# Interface mutations in a minibinder against KhpA

Target, the RNA-binding protein KhpA of Streptococcus pneumoniae serotype 4: MDTIENLIIAIVKPLISQPDALTIKIEDTPEFLEYHLNLDQSDVGRVIGRKGRTISAIRTIVYSVPTEYKKVRIVIDEK

Starting minibinder, 90 residues: SPEALRALLREILRILEKFVKPPISLRTLQRQEGKIRDAILEVFEIFADRMGIGPGDVAEIREELKAMMDRMFARVEKAAEERERRAANN

This is the structural model for those sequences.
């Protein structure tokens, strides 16, 4: 349903070994609409990438989408 | 497989074009195109490596991706120019 959520899923699922464990919790905060990614612990490093290059590229793509509501943020939940 | 990678890239660009087209100013779009291109190419290189795509196919798909991005941004820029031209005539 959420088109930004679908974009995040389309990019992230191919990068991880446990795609069925990927869930996204959306939190509406005062400044941001936050997309919290829950991943199998073994996949966190794969999504972040060396020096954060992978998550930075993901953020660049997703943040390029104009929104009418709030600015979007992607958060990787570590636990 | 190379065909799976092509399909994935087409899907990502299809989704992205749907959003980049809405009322984004031509100036904002032009500022962001380079960043967006670089990010998509970075993700492509990661996908190709993870999927074990051979170097010949990687090179071929990279050029296809660049061409797909060129066409996408040309369409988005043309739509933004036309929208601004109509607004100026009112």
């Amino acid at each position: 349903m959420d088109t930004i959520e679908n974009l995040i899923i389309a990019i992230v699922k191919p990068l991880i070994s446990q795609p069925d464990a990927l869930t996204i919790k959306i939190e509406d905060t005062p400044e941001f609409l936050e997309y919290h990614l829950n991943l199998d612990q073994s996949d966190v490093g794969r999504v972040i990438g060396r020096k954060g290059r992978t998550i930075s590229a993901i953020r660049t793509i997703v943040y390029s989408v104009p929104t009418e509501y709030k600015k979007v943020r992607i958060v990787i939940d570590e636990k | 497989s190379p065909e799976a990678l092509r399909a994935l890239l087409r899907e990502i660009l299809r989704i992205l074009e749907k959003f980049v087209k809405p009322p984004i100013s031509l100036r904002t779009l032009q500022r962001q195109e380079g960043k967006i291109r670089d990010a998509i190419l970075e993700v492509f290189e990661i996908f190709a490596d993870r999927m074990g795509i051979g170097p010949g196919d990687v090179a071929e798909i990279r050029e296809e991706l660049k061409a797909m991005m060129d066409r996408m941004f040309a369409r988005v820029e043309k739509a933004a120019e036309e929208r601004e031209r109509r607004a100026a005539n009112n």

The site is a largely helical surface on which target L7, I11, P14, L15, A57 and I61 form a hydrophobic patch, bordered by the charged target residues D2, R46 and R53. The binder covers it with helices 1 and 2. All structures and binding outcomes here are computed predictions, with no measurements behind them.

Each design is made from the reference, the best design so far, and its mutations are carried forward only if it becomes the new reference. Residues belong to the binder unless marked as the target's.

## The hydrophobic faces of both helices

Design 1. Should the binder carry L16S and F19Y, its affinity is predicted to fall. In the starting reference, L16 grazes target I61, S64 and V65, while F19 rests on target T3 and V65. The variant has no reliable pose, so a cost from placing hydroxyl groups on this mostly nonpolar surface is only an inference.

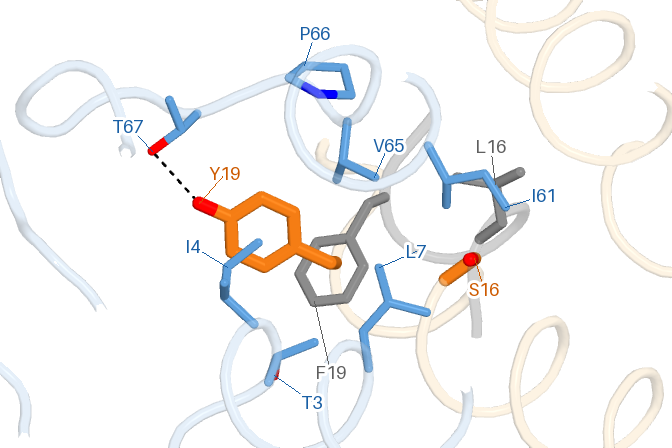
L16S and F19Y near target T3, I61 and V65, with old side chains gray, new ones orange and target residues blue. Here and below, any dashes link polar atoms that lie close in one sampled model; some don't hold up in repeat predictions, and the text doesn't count them.

Design 2. The A39L, F47T variant's predicted affinity appears far lower than the reference's. A39 normally sits against target T60 and I61, and F47 covers target I11 and L15. Leucine may crowd the first site and threonine underfill the second, but the modelled complex is too uncertain to tell.

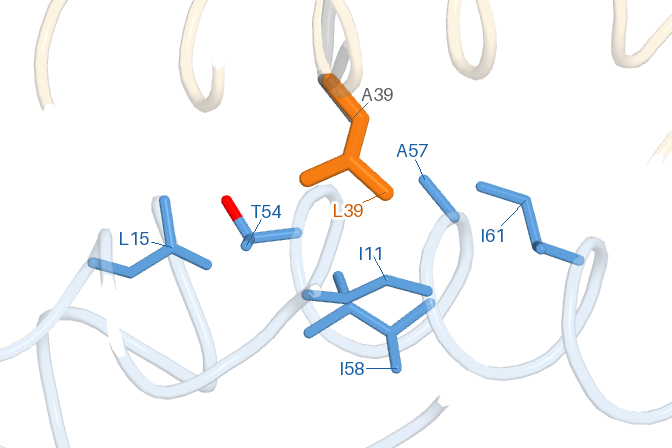
A39L near target A57 and I61, with the old binder laid onto the new pose.

Design 3. L8K and I15F likely make a far poorer binder. The original aliphatic side chains meet target P14 and L7, respectively. No dependable pose emerges, though a charge beside proline and a rigid ring in place of isoleucine could each disturb helix 1 packing.

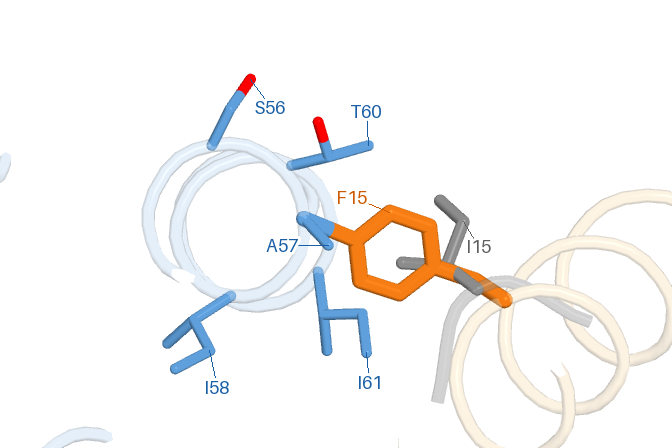
I15F near target A57, T60 and I61, with the old binder superposed on the new pose.

Design 4. With L8Y and A39V, affinity is expected to fall sharply. Both mutations enlarge packed side chains, L8 against target P14 and A39 against target T60 and I61. These sites may lack spare room, although the variant cannot be placed with confidence.

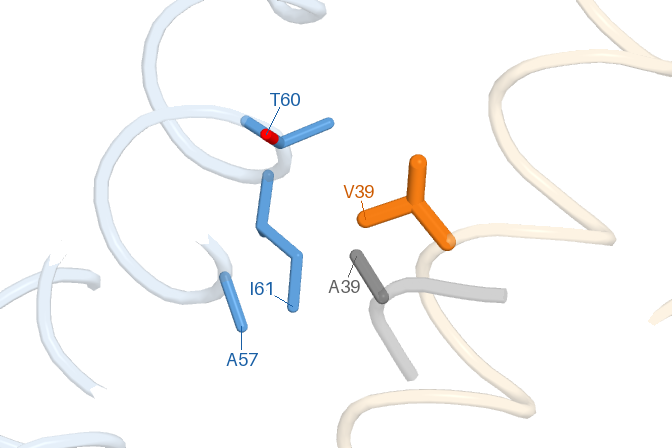
A39V beside target A57, T60 and I61.

Design 5. The P23A, F47I variant's computed affinity is far higher, and it becomes the reference. In the loop, P23 has no stable partner, whereas A23 rests on target P66. I47 keeps the contact with target L15 and exchanges target I11 for P14.

Elsewhere, I12 reaches target A10 and R14 forms a salt bridge with target D2. These gains accompany an unfavorable approach of E11 to the same aspartate and loss of the R50 hydrogen bond to the target R46 backbone. A freer loop and a smaller hydrophobe may let the helices settle better, but neither mutation is tested alone.

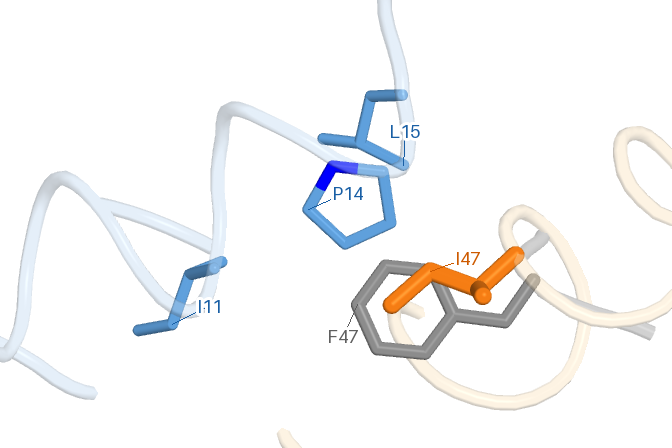
F47I beside target I11, P14 and L15.

## The target's N-terminus and the charged rim

Design 6. I15Q and K35P likely leave binding on par with the reference. Q15 preserves the contact with target L7 and adds target N6, while position 35 only brushes target T60 before and after. The R14 salt bridge to target D2 disappears, suggesting that it is dispensable.

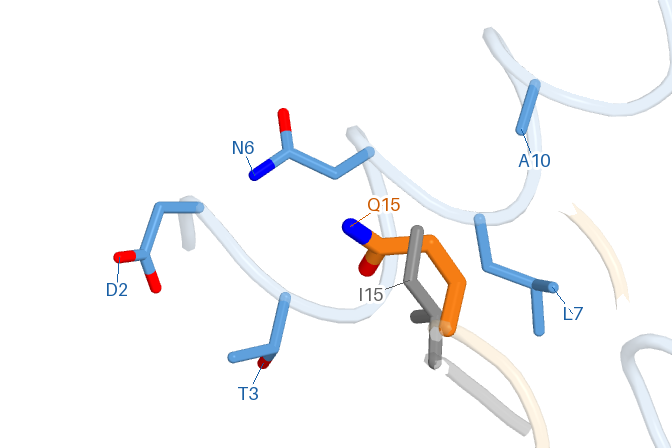
I15Q near target N6, L7 and A10.

Design 7. Should the binder carry R14Y and L16F, its modelled affinity falls. Y14 cannot form the salt bridge and merely skims target D2, and K18 stops packing there. F16 retains target I61 and adds target V65. Because design 6 loses the same bridge without penalty, the contacts do not clearly explain the decline.

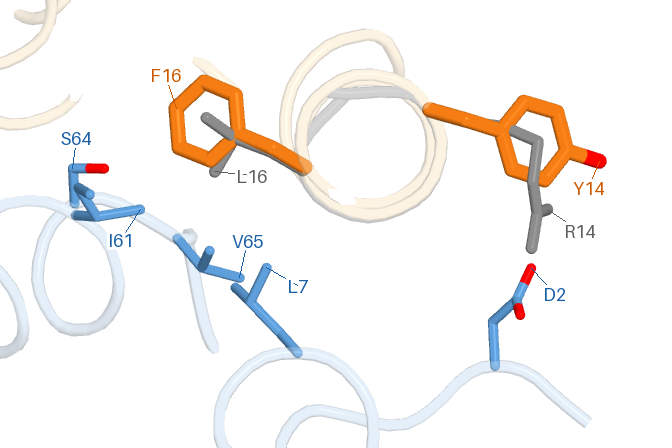
R14Y and L16F with target D2, I61 and V65.

Design 8. The F19S, V43F variant's predicted affinity seems about the same as the reference's. F19 spans target D2, T3, I4 and V65, of which serine keeps only the last. F43 stays on target I11 but trades target I61 for L15. New contacts, including an R50 hydrogen bond to the target R46 backbone, may offset the losses.

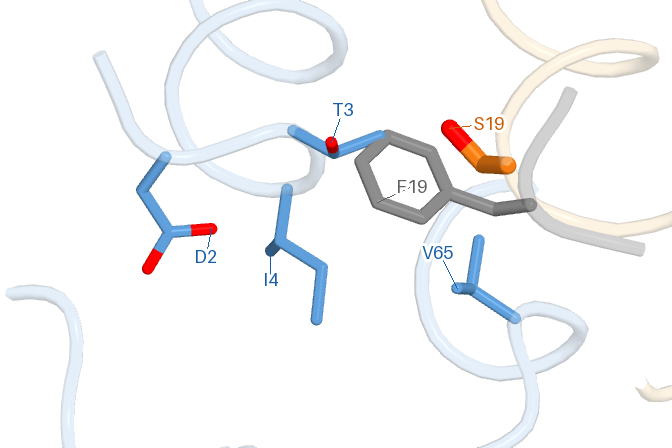
F19S near target D2, T3, I4 and V65.

Design 9. V43M and R50W yield what is predicted to be a far poorer binder. M43 extends beyond target I11 and I61 to target L15, A57 and I58. W50 shifts a backbone hydrogen bond from target L15 to P14, spreads over target L15, I16 and S17, and removes a like-charge pairing with target R46. These apparently favorable contacts leave the result unexplained.

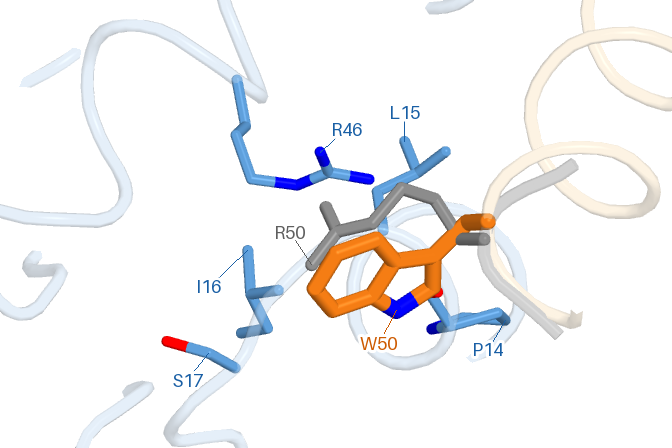
R50W among target P14, L15, I16, S17 and R46.

Design 10. With R14N, I15G and K18H, affinity is expected to drop steeply. Both salt bridges to target D2 vanish, and H18 turns to target M1. Glycine gives up most of the packing on target L7 and may also destabilize helix 1. The combined changes plausibly loosen this end of the interface.

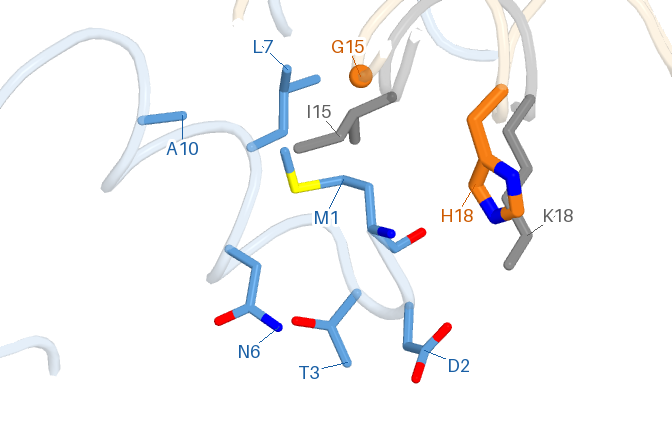
I15G and K18H near target M1, D2 and L7.

Design 11. The I15Q, V20L variant's computed affinity roughly matches the reference's. Glutamine again adds target N6 to the contact with target L7, and the R14 bridge is again lost. Position 20 stays at the fringe of target S64, V65 and P66, where an extra carbon may matter little.

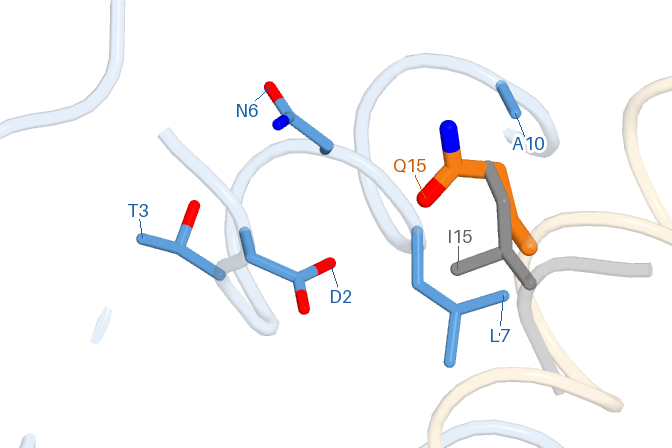
I15Q beside target T3, N6 and L7.

## The central patch and the loop-side edge

Design 12. I12S and E42R likely produce a far poorer binder, with no trustworthy pose. In the reference, I12 lies on target A10 and I11, and E42 forms a salt bridge with target R53. Serine would remove hydrophobic cover and arginine would turn attraction into repulsion, so either could be responsible.

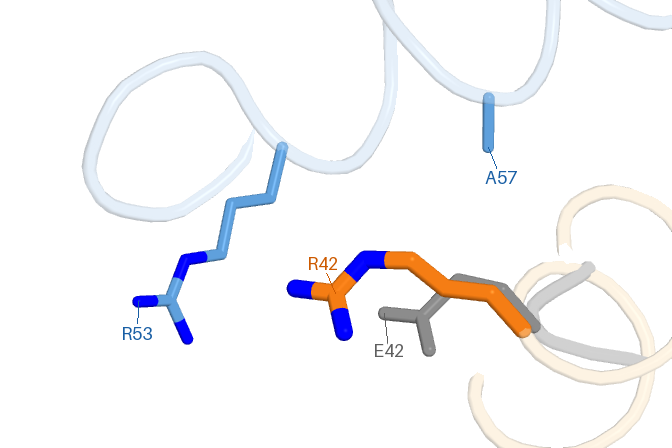
E42R near target R53 and A57.

Design 13. Should the binder carry F19H, E42Y and V43I, its predicted affinity rises slightly, making this the reference. H19 keeps target T3 and V65 and adds a hydrogen bond to the target D2 backbone. Y42 replaces the salt bridge with packing along target R53 and T54, while I43 holds target I11 and exchanges target I61 for A57. Rings bearing polar groups may suit these partly exposed edges, though the gain belongs to the set.

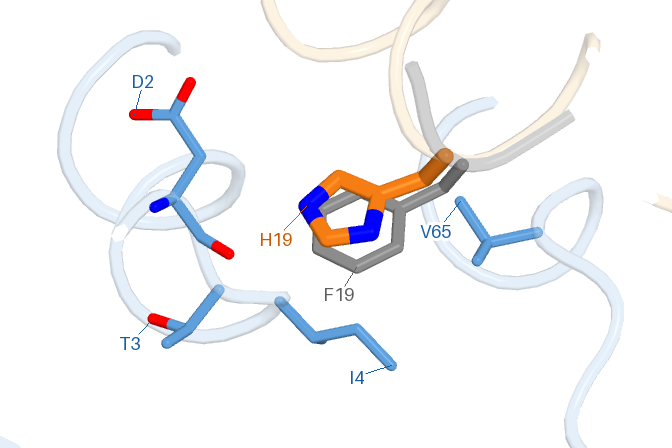
F19H with target D2, T3, I4 and V65.

Design 14. The I12V, L16W, A23L variant's modelled affinity appears essentially unchanged. V12 still meets target A10 and I11, and L23 still meets target P66. W16 stays on target L7 and replaces packing on target I61 with hydrogen bonds to that residue's backbone and to target S64. Lost contacts, including I43 with target I11, may cancel any benefit.

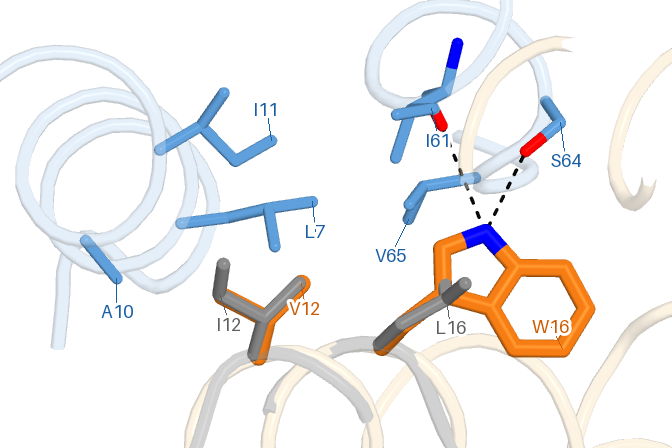
I12V and L16W near target L7, A10, I11, I61 and S64.

Design 15. I15Q and I43V likely give a binder comparable to the reference. Q15 once more lies against target N6 as well as L7. V43 retains target I11 but releases target A57, which Y42 picks up, perhaps in compensation.

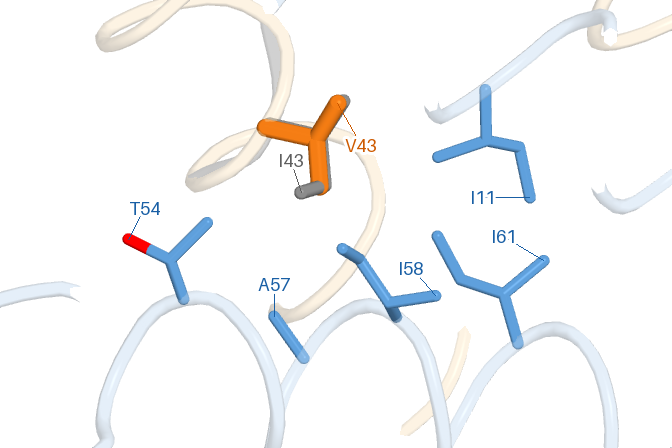
I43V near target I11, A57 and I61.

Design 16. With V20L and I46A, affinity is expected to rise slightly, and both mutations are kept. L20 sits more loosely against target V65 than valine does, and A46 nearly loses target L15. Meanwhile H19 gains target I4 and Y42 gains target A57. The mutated positions do not explain the improvement directly, but they may allow their neighbors to seat more closely.

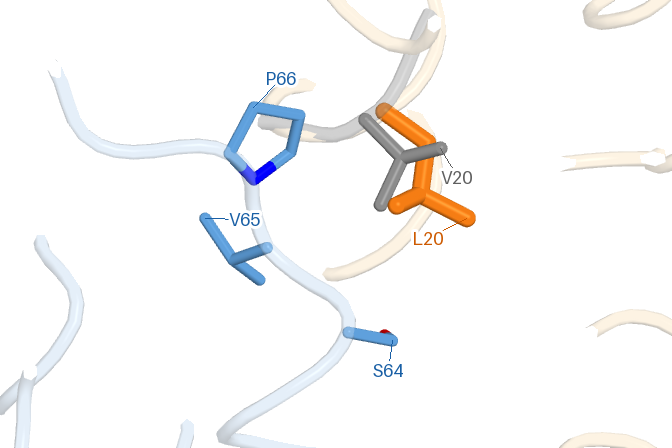
V20L beside target S64, V65 and P66.

## The interface as a whole

Design 16 is the best overall and is predicted to bind far better than the start, in a confidently modelled complex. It carries F19H, V20L, P23A, E42Y, V43I, I46A and F47I.

Final sequence: SPEALRALLREILRILEKHLKPAISLRTLQRQEGKIRDAILYIFEAIADRMGIGPGDVAEIREELKAMMDRMFARVEKAAEERERRAANN

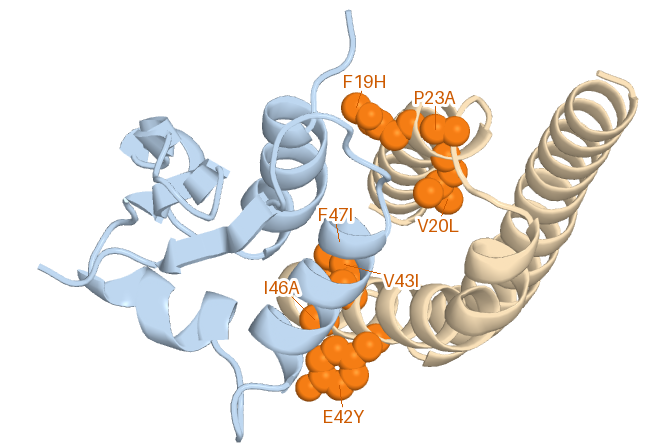
The final complex, with the target pale blue, the binder pale orange and side chains that differ from the start as orange spheres.

The predictions favor a mainly aliphatic core. On helix 1, L8, I12 and L16 cover target P14, A10, I11, L7 and I61. On helix 2, a small A39 fits against target A57, T60 and I61, while I36, I40, I43 and I47 run from target S64 across to target P14 and L15. The largest computed gain pairs isoleucine at 47 with alanine at 23, beside target P66.

At the rim, the predictions favor side chains that combine packing with polarity: H19 at the target's N-terminus, Y42 along target R53 and R50 by the target P14 backbone. R14 and K18 complement target D2, although the R14 bridge can be lost without evident cost. Position 15 accepts glutamine, which preserves contact with target L7.

The changes to avoid, each seen only in combination, are polar or charged replacements at 8, 12, 16 and 47, extra bulk at 8 or 39, glycine or phenylalanine at 15, and arginine facing target R53. The pairs R14Y with L16F and V43M with R50W are also disfavored, showing that added contacts need not raise predicted affinity.